# Designing a minibinder against Cas2

The target is the CRISPR-associated endoribonuclease Cas2 from the Terrabacteria group. The site is a β-sheet face with hydrophobic side chains bordered by charged ones, which the 75-residue binder meets mainly through two helices.

Target sequence: MRCLLIYDIPDDRVRTKIADFCLDYGLDRVQYSAFLGRLSPNQQEELMLKIEERIGKAAARVHLFPLCKEDWRKRLVVEQGMDE

Starting binder: SYSRMSDEEIEAYFDNFFRVLKAYYEEERRAGEEISEEEEREEVLEFGRMAIEALGMPESAREIMLRVHRRWFGQ

Predicted complex (target, then binder):
């Protein structure tokens, strides 16, 4: 299933590591903070758990969208510490 | 912050985004994926919507994104 991962992570070191995780899972960078590729459901969960662990308490917004019209509401999300 | 992007910044974001996505789909086809032009156009449009939602872009982003998408994929 094709998935889009988009994030806003202010801390440079955290952001770089998240990008490395995306590359390790075979995703392609399609924007400064966006990656696209095919992930199984297990890979989607695995990747988001790794991301959540690495983020720790740092400010972050991370959305993983499966590309299916009726399933975008099932996206996996991590948001914390952002000024809004 | 993405929530405070100017119209110019939003346009530049989507111009670059759609340019890279167009290249992505070309590579997918070259690797043997059967992806129609209509499927690409619809999928890339959804990615534009996803980016707006995920980044909390200003209200103006939807109209700008649709305009830029049409420029890259509408014809």
């Amino acid at each position: 299933m094709r998935c889009l991962l988009i994030y806003d992570i202010p801390d440079d070191r955290v952001r770089t590591k998240i990008a490395d995780f995306c590359l390790d899972y075979g995703l392609d960078r399609v924007q400064y903070s966006a990656f696209l590729g095919r992930l199984s459901p297990n890979q989607q969960e695995e990747l988001m758990l790794k991301i959540e662990e690495r983020i720790g308490k740092a400010a972050a917004r991370v959305h993983l969208f499966p590309l299916c019209k009726e399933d975008w509401r099932k996206r996996l999300v991590v948001e914390q510490g952002m000024d809004e | 912050s993405y929530s405070r992007m100017s119209d110019e910044e939003i346009e530049a974001y989507f111009d670059n985004f759609f340019r890279v996505l167009k290249a992505y789909y070309e590579e997918e086809r070259r690797a043997g994926e059967e992806i129609s032009e209509e499927e690409e156009r619809e999928e890339v449009l959804e990615f534009g919507r996803m980016a707006i939602e995920a980044l909390g872009m200003p209200e103006s982003a939807r109209e700008i994104m649709l305009r830029v998408h049409r420029r890259w994929f509408g014809q």

All structures and binding changes here are computed, not measured. Edited positions always belong to the binder.

## Mutant 1

The Tyr25Val/Phe47Leu mutant is predicted to bind more weakly than the starting design, which remains the working design. In helix 2, Leu47 keeps the target's Leu4 and Leu67 but no longer reaches its Leu36. In helix 1, position 25 loses a marginal contact with target Arg2. Either loss could matter.

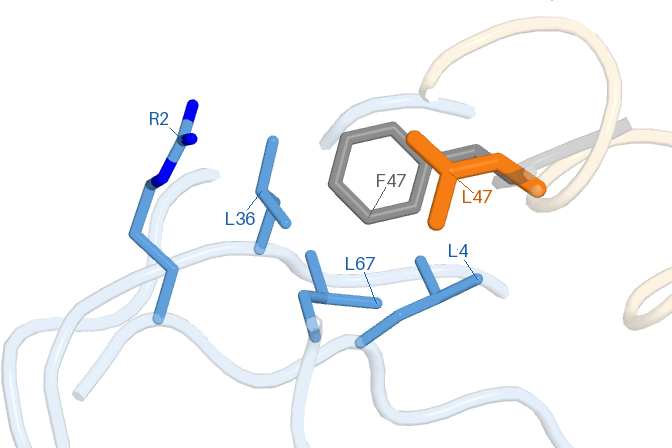
Phe47Leu near target Leu4, Leu36 and Leu67, with the old side chain gray, the new one orange and target residues blue. The close-ups each come from a single predicted structure, whose polar contacts are dashed; a bond that most other predictions lack is treated as absent in the text.

## Mutant 2

Ser3Arg/Glu33Asp classes as affinity-enhancing in the prediction and becomes the working design. In the loop, Glu33 pairs only with target Arg38, whereas the shorter Asp33 bridges Arg2 as well, a plausible gain. Arg3 adds contact with target Glu84, though it sits near the like-charged Arg61.

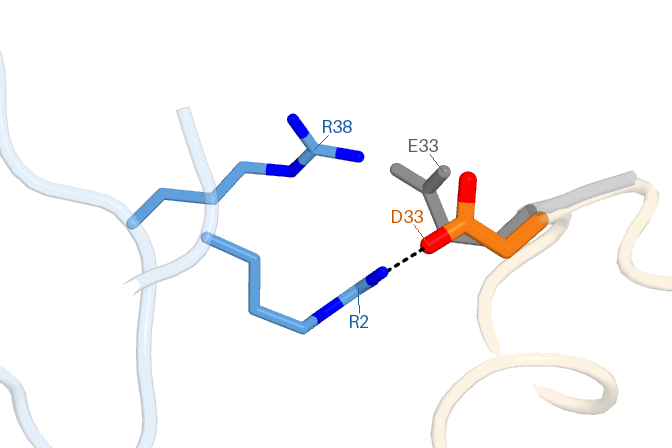
Glu33Asp with target Arg2 and Arg38.

## Mutant 3

As for Tyr24Arg/Leu55Ile, the binder is predicted to bind far worse, and no reliable pose emerges. In the working design, Tyr24 of helix 1 lies against target Asp28 and Leu36, and Leu55 of helix 2 against Ile6. Arginine may substitute poorly for the ring, and β-branched isoleucine may fit differently.

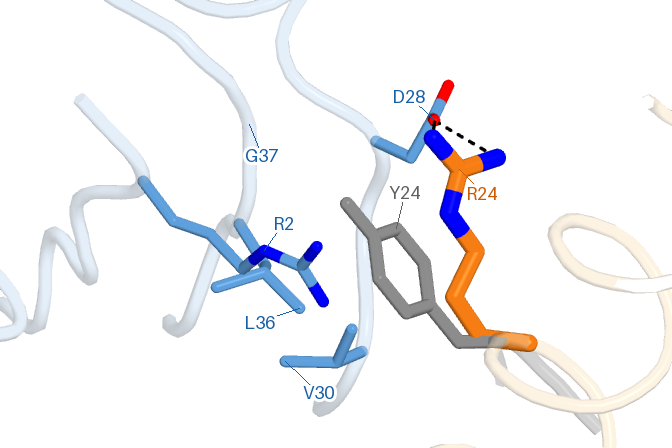
Tyr24Arg near target Arg2, Asp28 and Leu36.

## Mutant 4

The expected effect of Arg3Ala/Tyr24Trp/Met50Leu on binding is strongly detrimental. Ala3 only grazes target Glu84, and Leu50 in helix 2 keeps target Phe65 but loses Leu4. Trp24 actually adds contact with target Arg2 and a hydrogen bond to Asp28, so the contacts don't readily explain so large a drop.

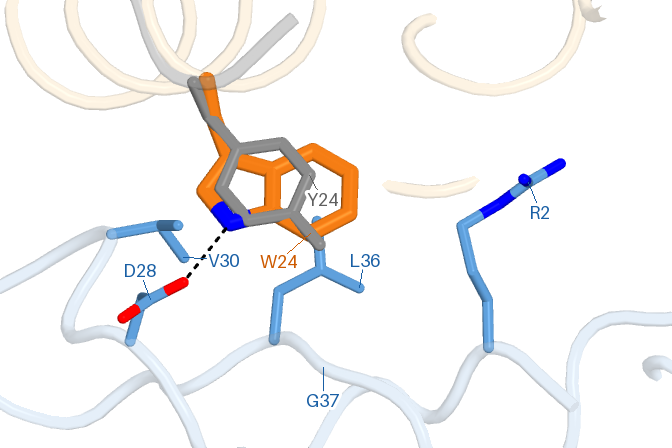
Tyr24Trp near target Arg2, Asp28 and Leu36.

## Mutant 5

Arg3His/Phe17Ile is expected to bind much more weakly than the working design, and its placement is uncertain. It gives up the arginine beside target Glu84 and the helix 1 ring resting on target Val30 and Gln31. Isoleucine is hydrophobic too, but may not cover the same surface.

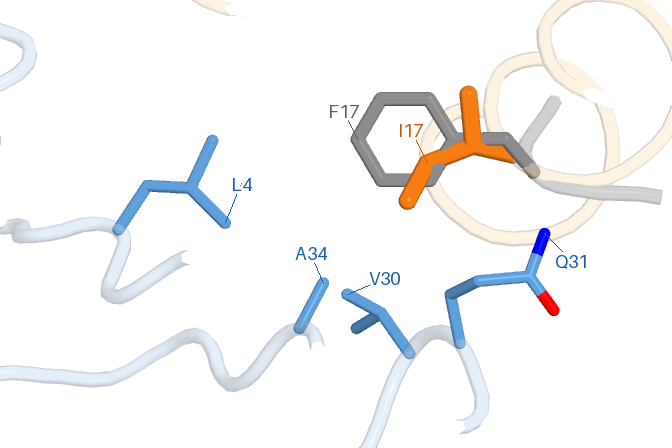
Phe17Ile near target Leu4, Val30 and Gln31.

## Mutant 6

Phe17Trp/Tyr24Ser/Glu46Lys falls in the strongly affinity-reducing class by prediction, with no dependable pose. Tryptophan might crowd target Val30 and Gln31, while serine is probably too small to cover target Leu36. The charge reversal in helix 2 affects a residue that only brushes target Trp72.

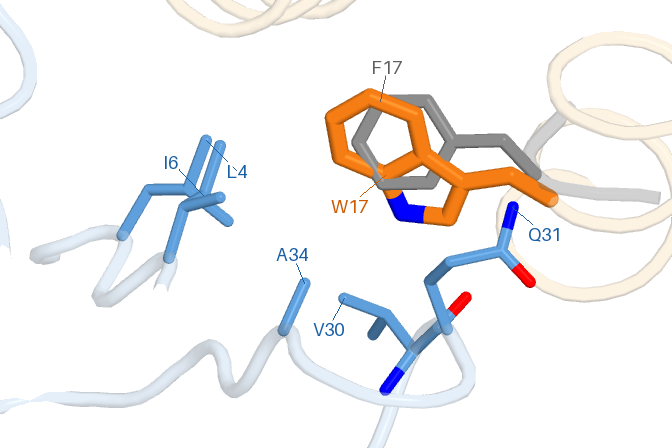
Phe17Trp, laid onto the working design's pose, near target Val30 and Gln31.

## Mutant 7

With Tyr24Val/Glu53Ile, modelled binding ends up far worse. Val24 hardly reaches target Asp28 and Leu36, which the tyrosine covers. In helix 2, Ile53 still touches target Trp72 but cannot form glutamate's salt bridge with Arg75. Both losses may contribute.

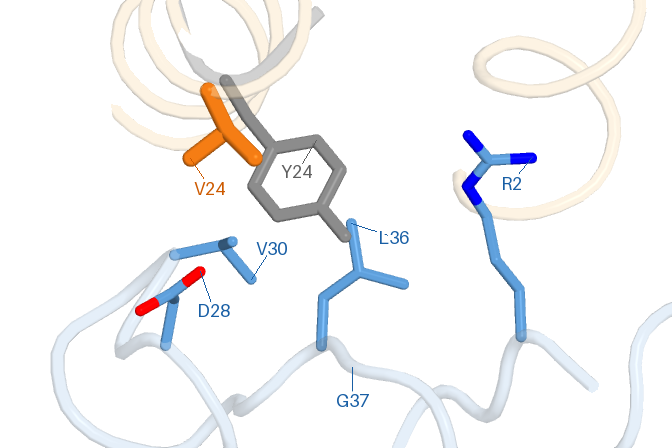
Tyr24Val near target Asp28, Val30 and Leu36.

## Mutant 8

The predicted effect of Val20Tyr/Tyr24Val is also very unfavorable. Tyr20 keeps valine's contact with target Val30 and adds a hydrogen bond to the Arg29 backbone, while Val24 holds target Leu36 but loses Asp28. A ring one helical turn earlier apparently cannot stand in for Tyr24.

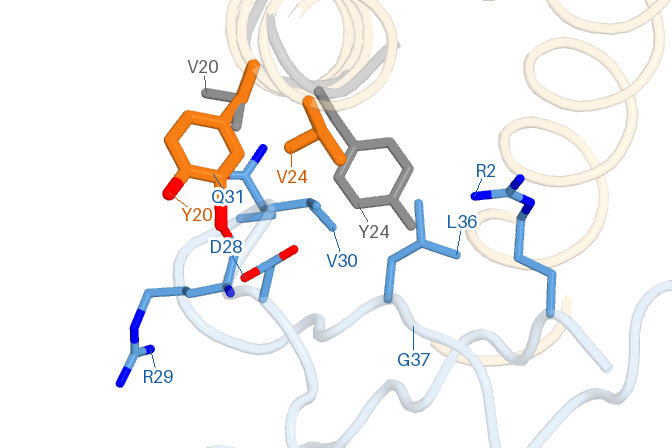
Val20Tyr and Tyr24Val near target Asp28, Arg29, Val30 and Leu36.

## Mutant 9

Leu21Val/Gly56Arg is predicted to bind more strongly, and it becomes the working design. Although smaller, Val21 in helix 1 touches target Leu36 as well as Val30. In the loop, Arg56 forms a salt bridge with target Glu79 that glycine cannot, despite lying against the positive Arg61.

Binder Tyr24 and Tyr25 also settle against target Arg2, and Phe17 trades target Gln31 for Leu4. Helix 1 may be seated better, but the credit can't be divided between the edits.

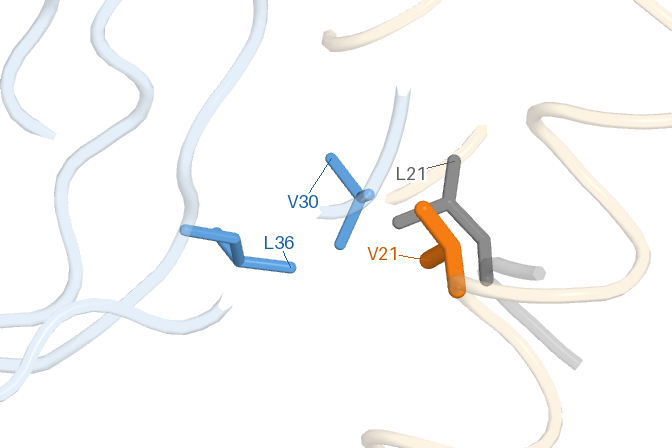
Leu21Val with target Val30 and Leu36.

## Mutant 10

Tyr2Phe/Asp33Arg is predicted to be strongly affinity-reducing. Phe2, near the N-terminus, keeps target Asp8 and adds Tyr32. Arg33, however, replaces salt bridges to target Arg2 and Arg38 with a positive charge beside Arg38, making repulsion the likelier cause.

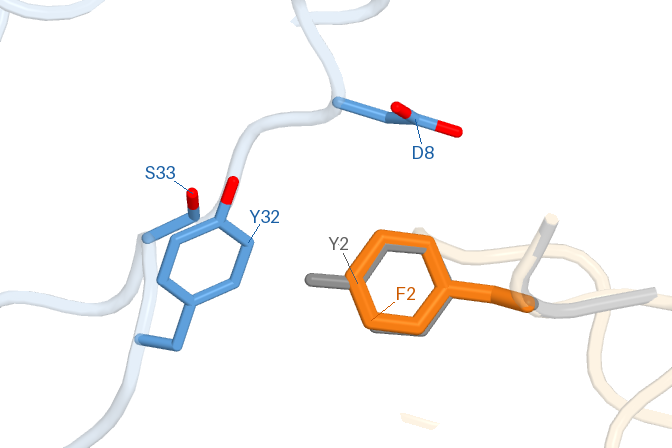
Tyr2Phe with target Asp8, Tyr32 and Ser33.

## Mutant 11

As for Arg3Val/Glu42Asp, the binder is expected to bind about as well as before, so the working design stays. Val3 loses arginine's hydrogen bonds to the backbone of target Asp83 and Glu84, suggesting that these contribute little. Neither acid at position 42 in helix 2 makes a lasting contact.

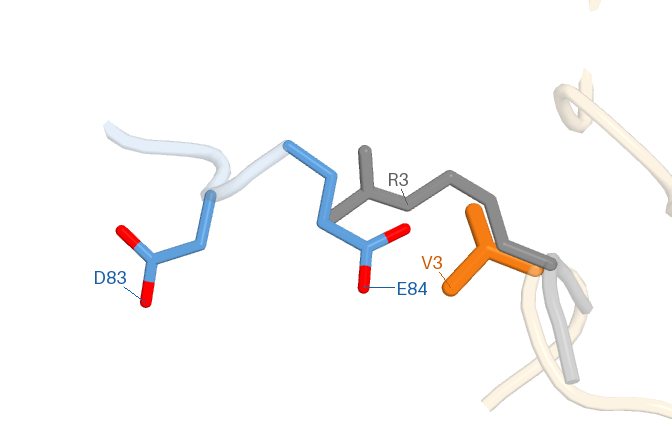
Arg3Val with target Asp83 and Glu84.

## Mutant 12

The computed effect of Tyr24Ser/Ala54Met is severely detrimental, leaving the binder without a trustworthy pose. Tyr24 by now hydrogen-bonds to target Arg2 and covers Asp28, Leu36 and Gly37, too much surface for serine. Ala54 in helix 2 nestles against target Ile6, His63 and Phe65, where methionine may not fit.

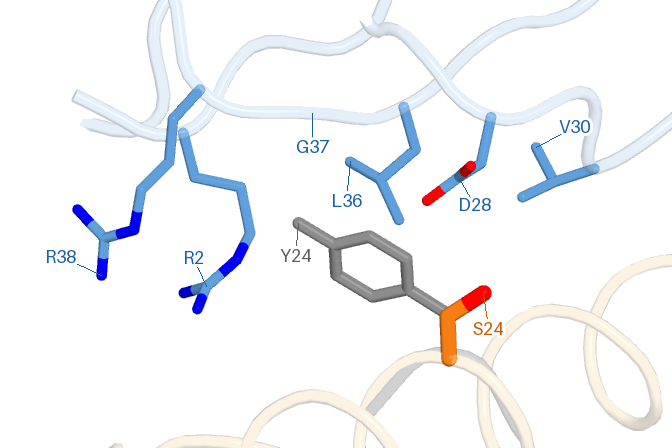
Tyr24Ser, laid onto the working design's pose, near target Arg2, Asp28, Leu36 and Gly37.

## Mutant 13

Phe17Tyr/Glu28Phe/Arg56His is expected to bind far more weakly, and the model cannot place it with confidence. It adds a hydroxyl to the ring against hydrophobic target Leu4 and Val30. It also removes the side chains that pair with target Arg2 and Arg38 (Glu28) and with Glu79 (Arg56). No single cause can be isolated.

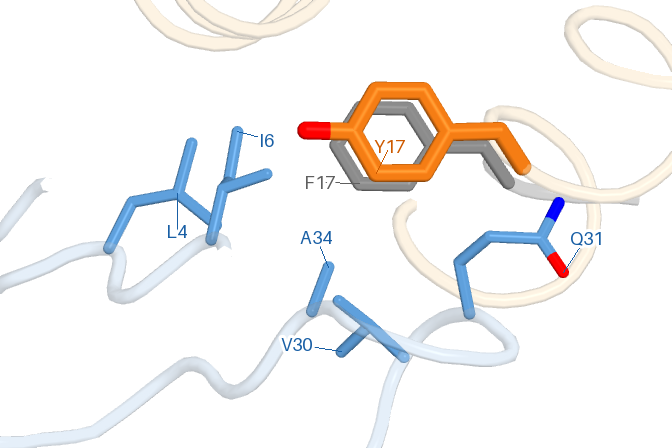
Phe17Tyr near target Leu4, Val30 and Gln31.

## Mutant 14

Asn16Glu/Phe47Ala/Met50Leu classes as affinity-enhancing in the prediction and is carried forward as the working design. Yet each edited position loses contact. Glu16 drops the hydrogen bond to target Gln31, Ala47 leaves target Leu36 and only skims Leu4 and Leu67, and Leu50 keeps just target Phe65.

The gains lie elsewhere: binder Phe17 regains target Gln31, Tyr25 hydrogen-bonds to target Arg2, and Glu42 pairs with target Lys69. The helices may settle differently with less bulk between them and the sheet. Since mutant 1 also shrinks position 47 and mutant 4 also carries Met50Leu, the benefit may depend on context.

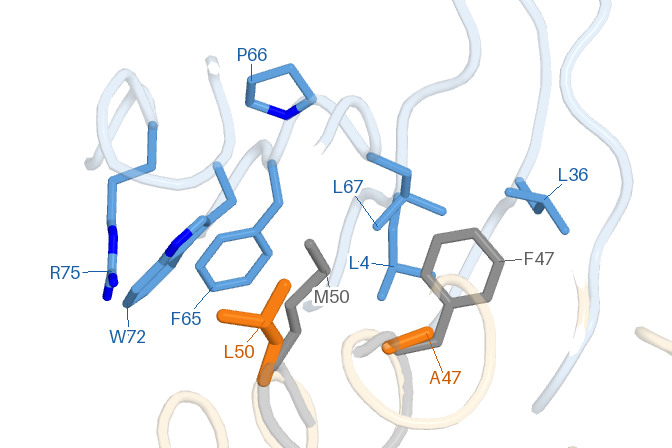
Phe47Ala and Met50Leu near target Leu4, Leu36, Phe65 and Leu67.

## Mutant 15

With Glu28Thr/Glu46Asp, predicted binding ends up about the same, and the working design is kept. Thr28 in helix 1 loses the salt bridges to target Arg2 and Arg38, and Asp46 loses a faint contact with target Trp72. Binder Asp33 still pairs with both arginines, which may cushion the change.

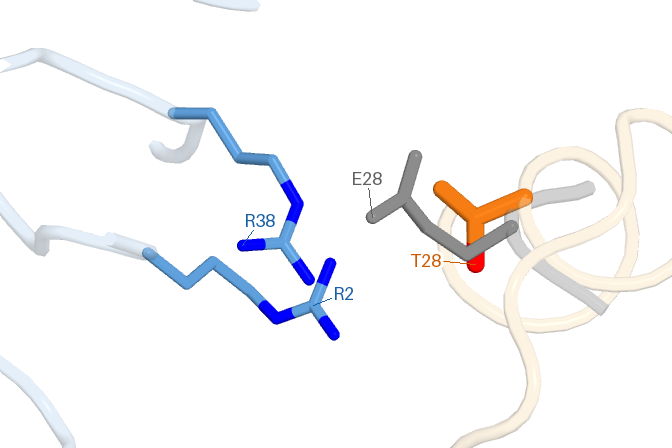
Glu28Thr with target Arg2 and Arg38.

## Mutant 16

The expected effect of Ala47Lys/Leu50Phe/Glu53Asn is highly unfavorable, and no credible pose is found. Lysine would bring a charge toward target Leu4 and Leu67, phenylalanine could crowd target Phe65, and asparagine cannot keep the salt bridge to target Arg75.

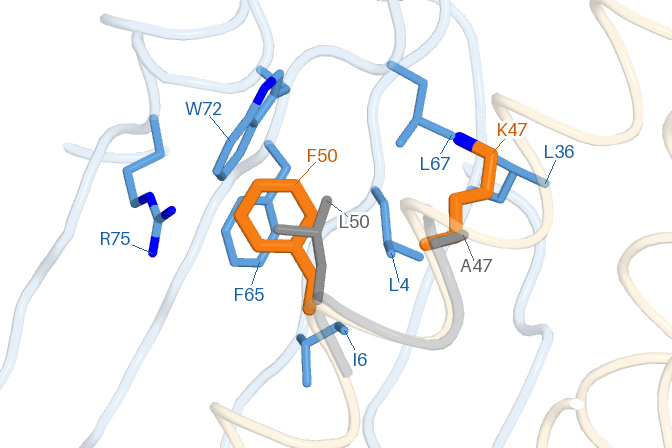
Ala47Lys and Leu50Phe, laid onto the working design's pose, near target Leu4, Phe65 and Leu67.

## What this target wants

The best design is mutant 14, which also carries the edits from mutants 2 and 9. It has a confidently modelled interface and is predicted to bind far better than the start.

Final binder: SYRRMSDEEIEAYFDEFFRVVKAYYEEERRAGDEISEEEEREEVLEAGRLAIEALRMPESAREIMLRVHRRWFGQ

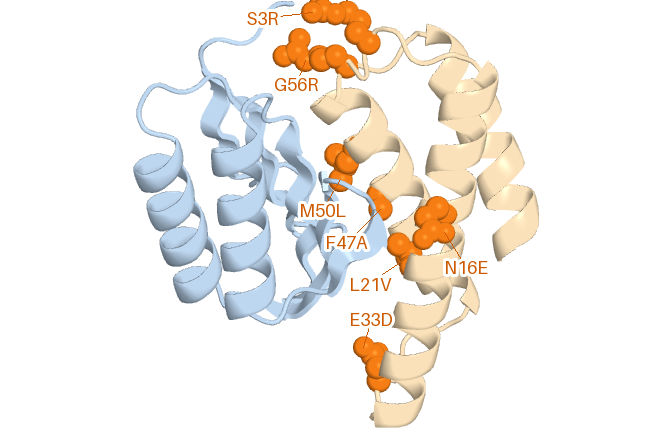
The final complex, with the target pale blue, the binder pale orange and side chains that differ from the start as orange spheres.

The predictions favor keeping the binder's Phe17 over target Leu4, Val30 and Gln31, and its Tyr24 over target Arg2, Asp28, Leu36 and Gly37. Every mutant replacing either fares far worse, even with another aromatic, though always alongside other edits. Between them, valines at 20 and 21 cover target Val30. On helix 2, the favored set is compact and nonpolar: Ala47, Leu50, Ala54 and Leu55, facing target Leu4, Phe65, His63 and Ile6.

Around this core, the predictions favor complementary charges: binder Asp33 and Glu43 by target Arg2 (Asp33 also reaching Arg38), Glu42 by Lys69, Glu53 by Arg75, and Arg56 by Glu79. Binder Arg3 and Glu28 each seem replaceable. The changes to avoid appear to be a positive charge at 33 or 47, extra bulk at 50 or 54, and loss of the acid at 53.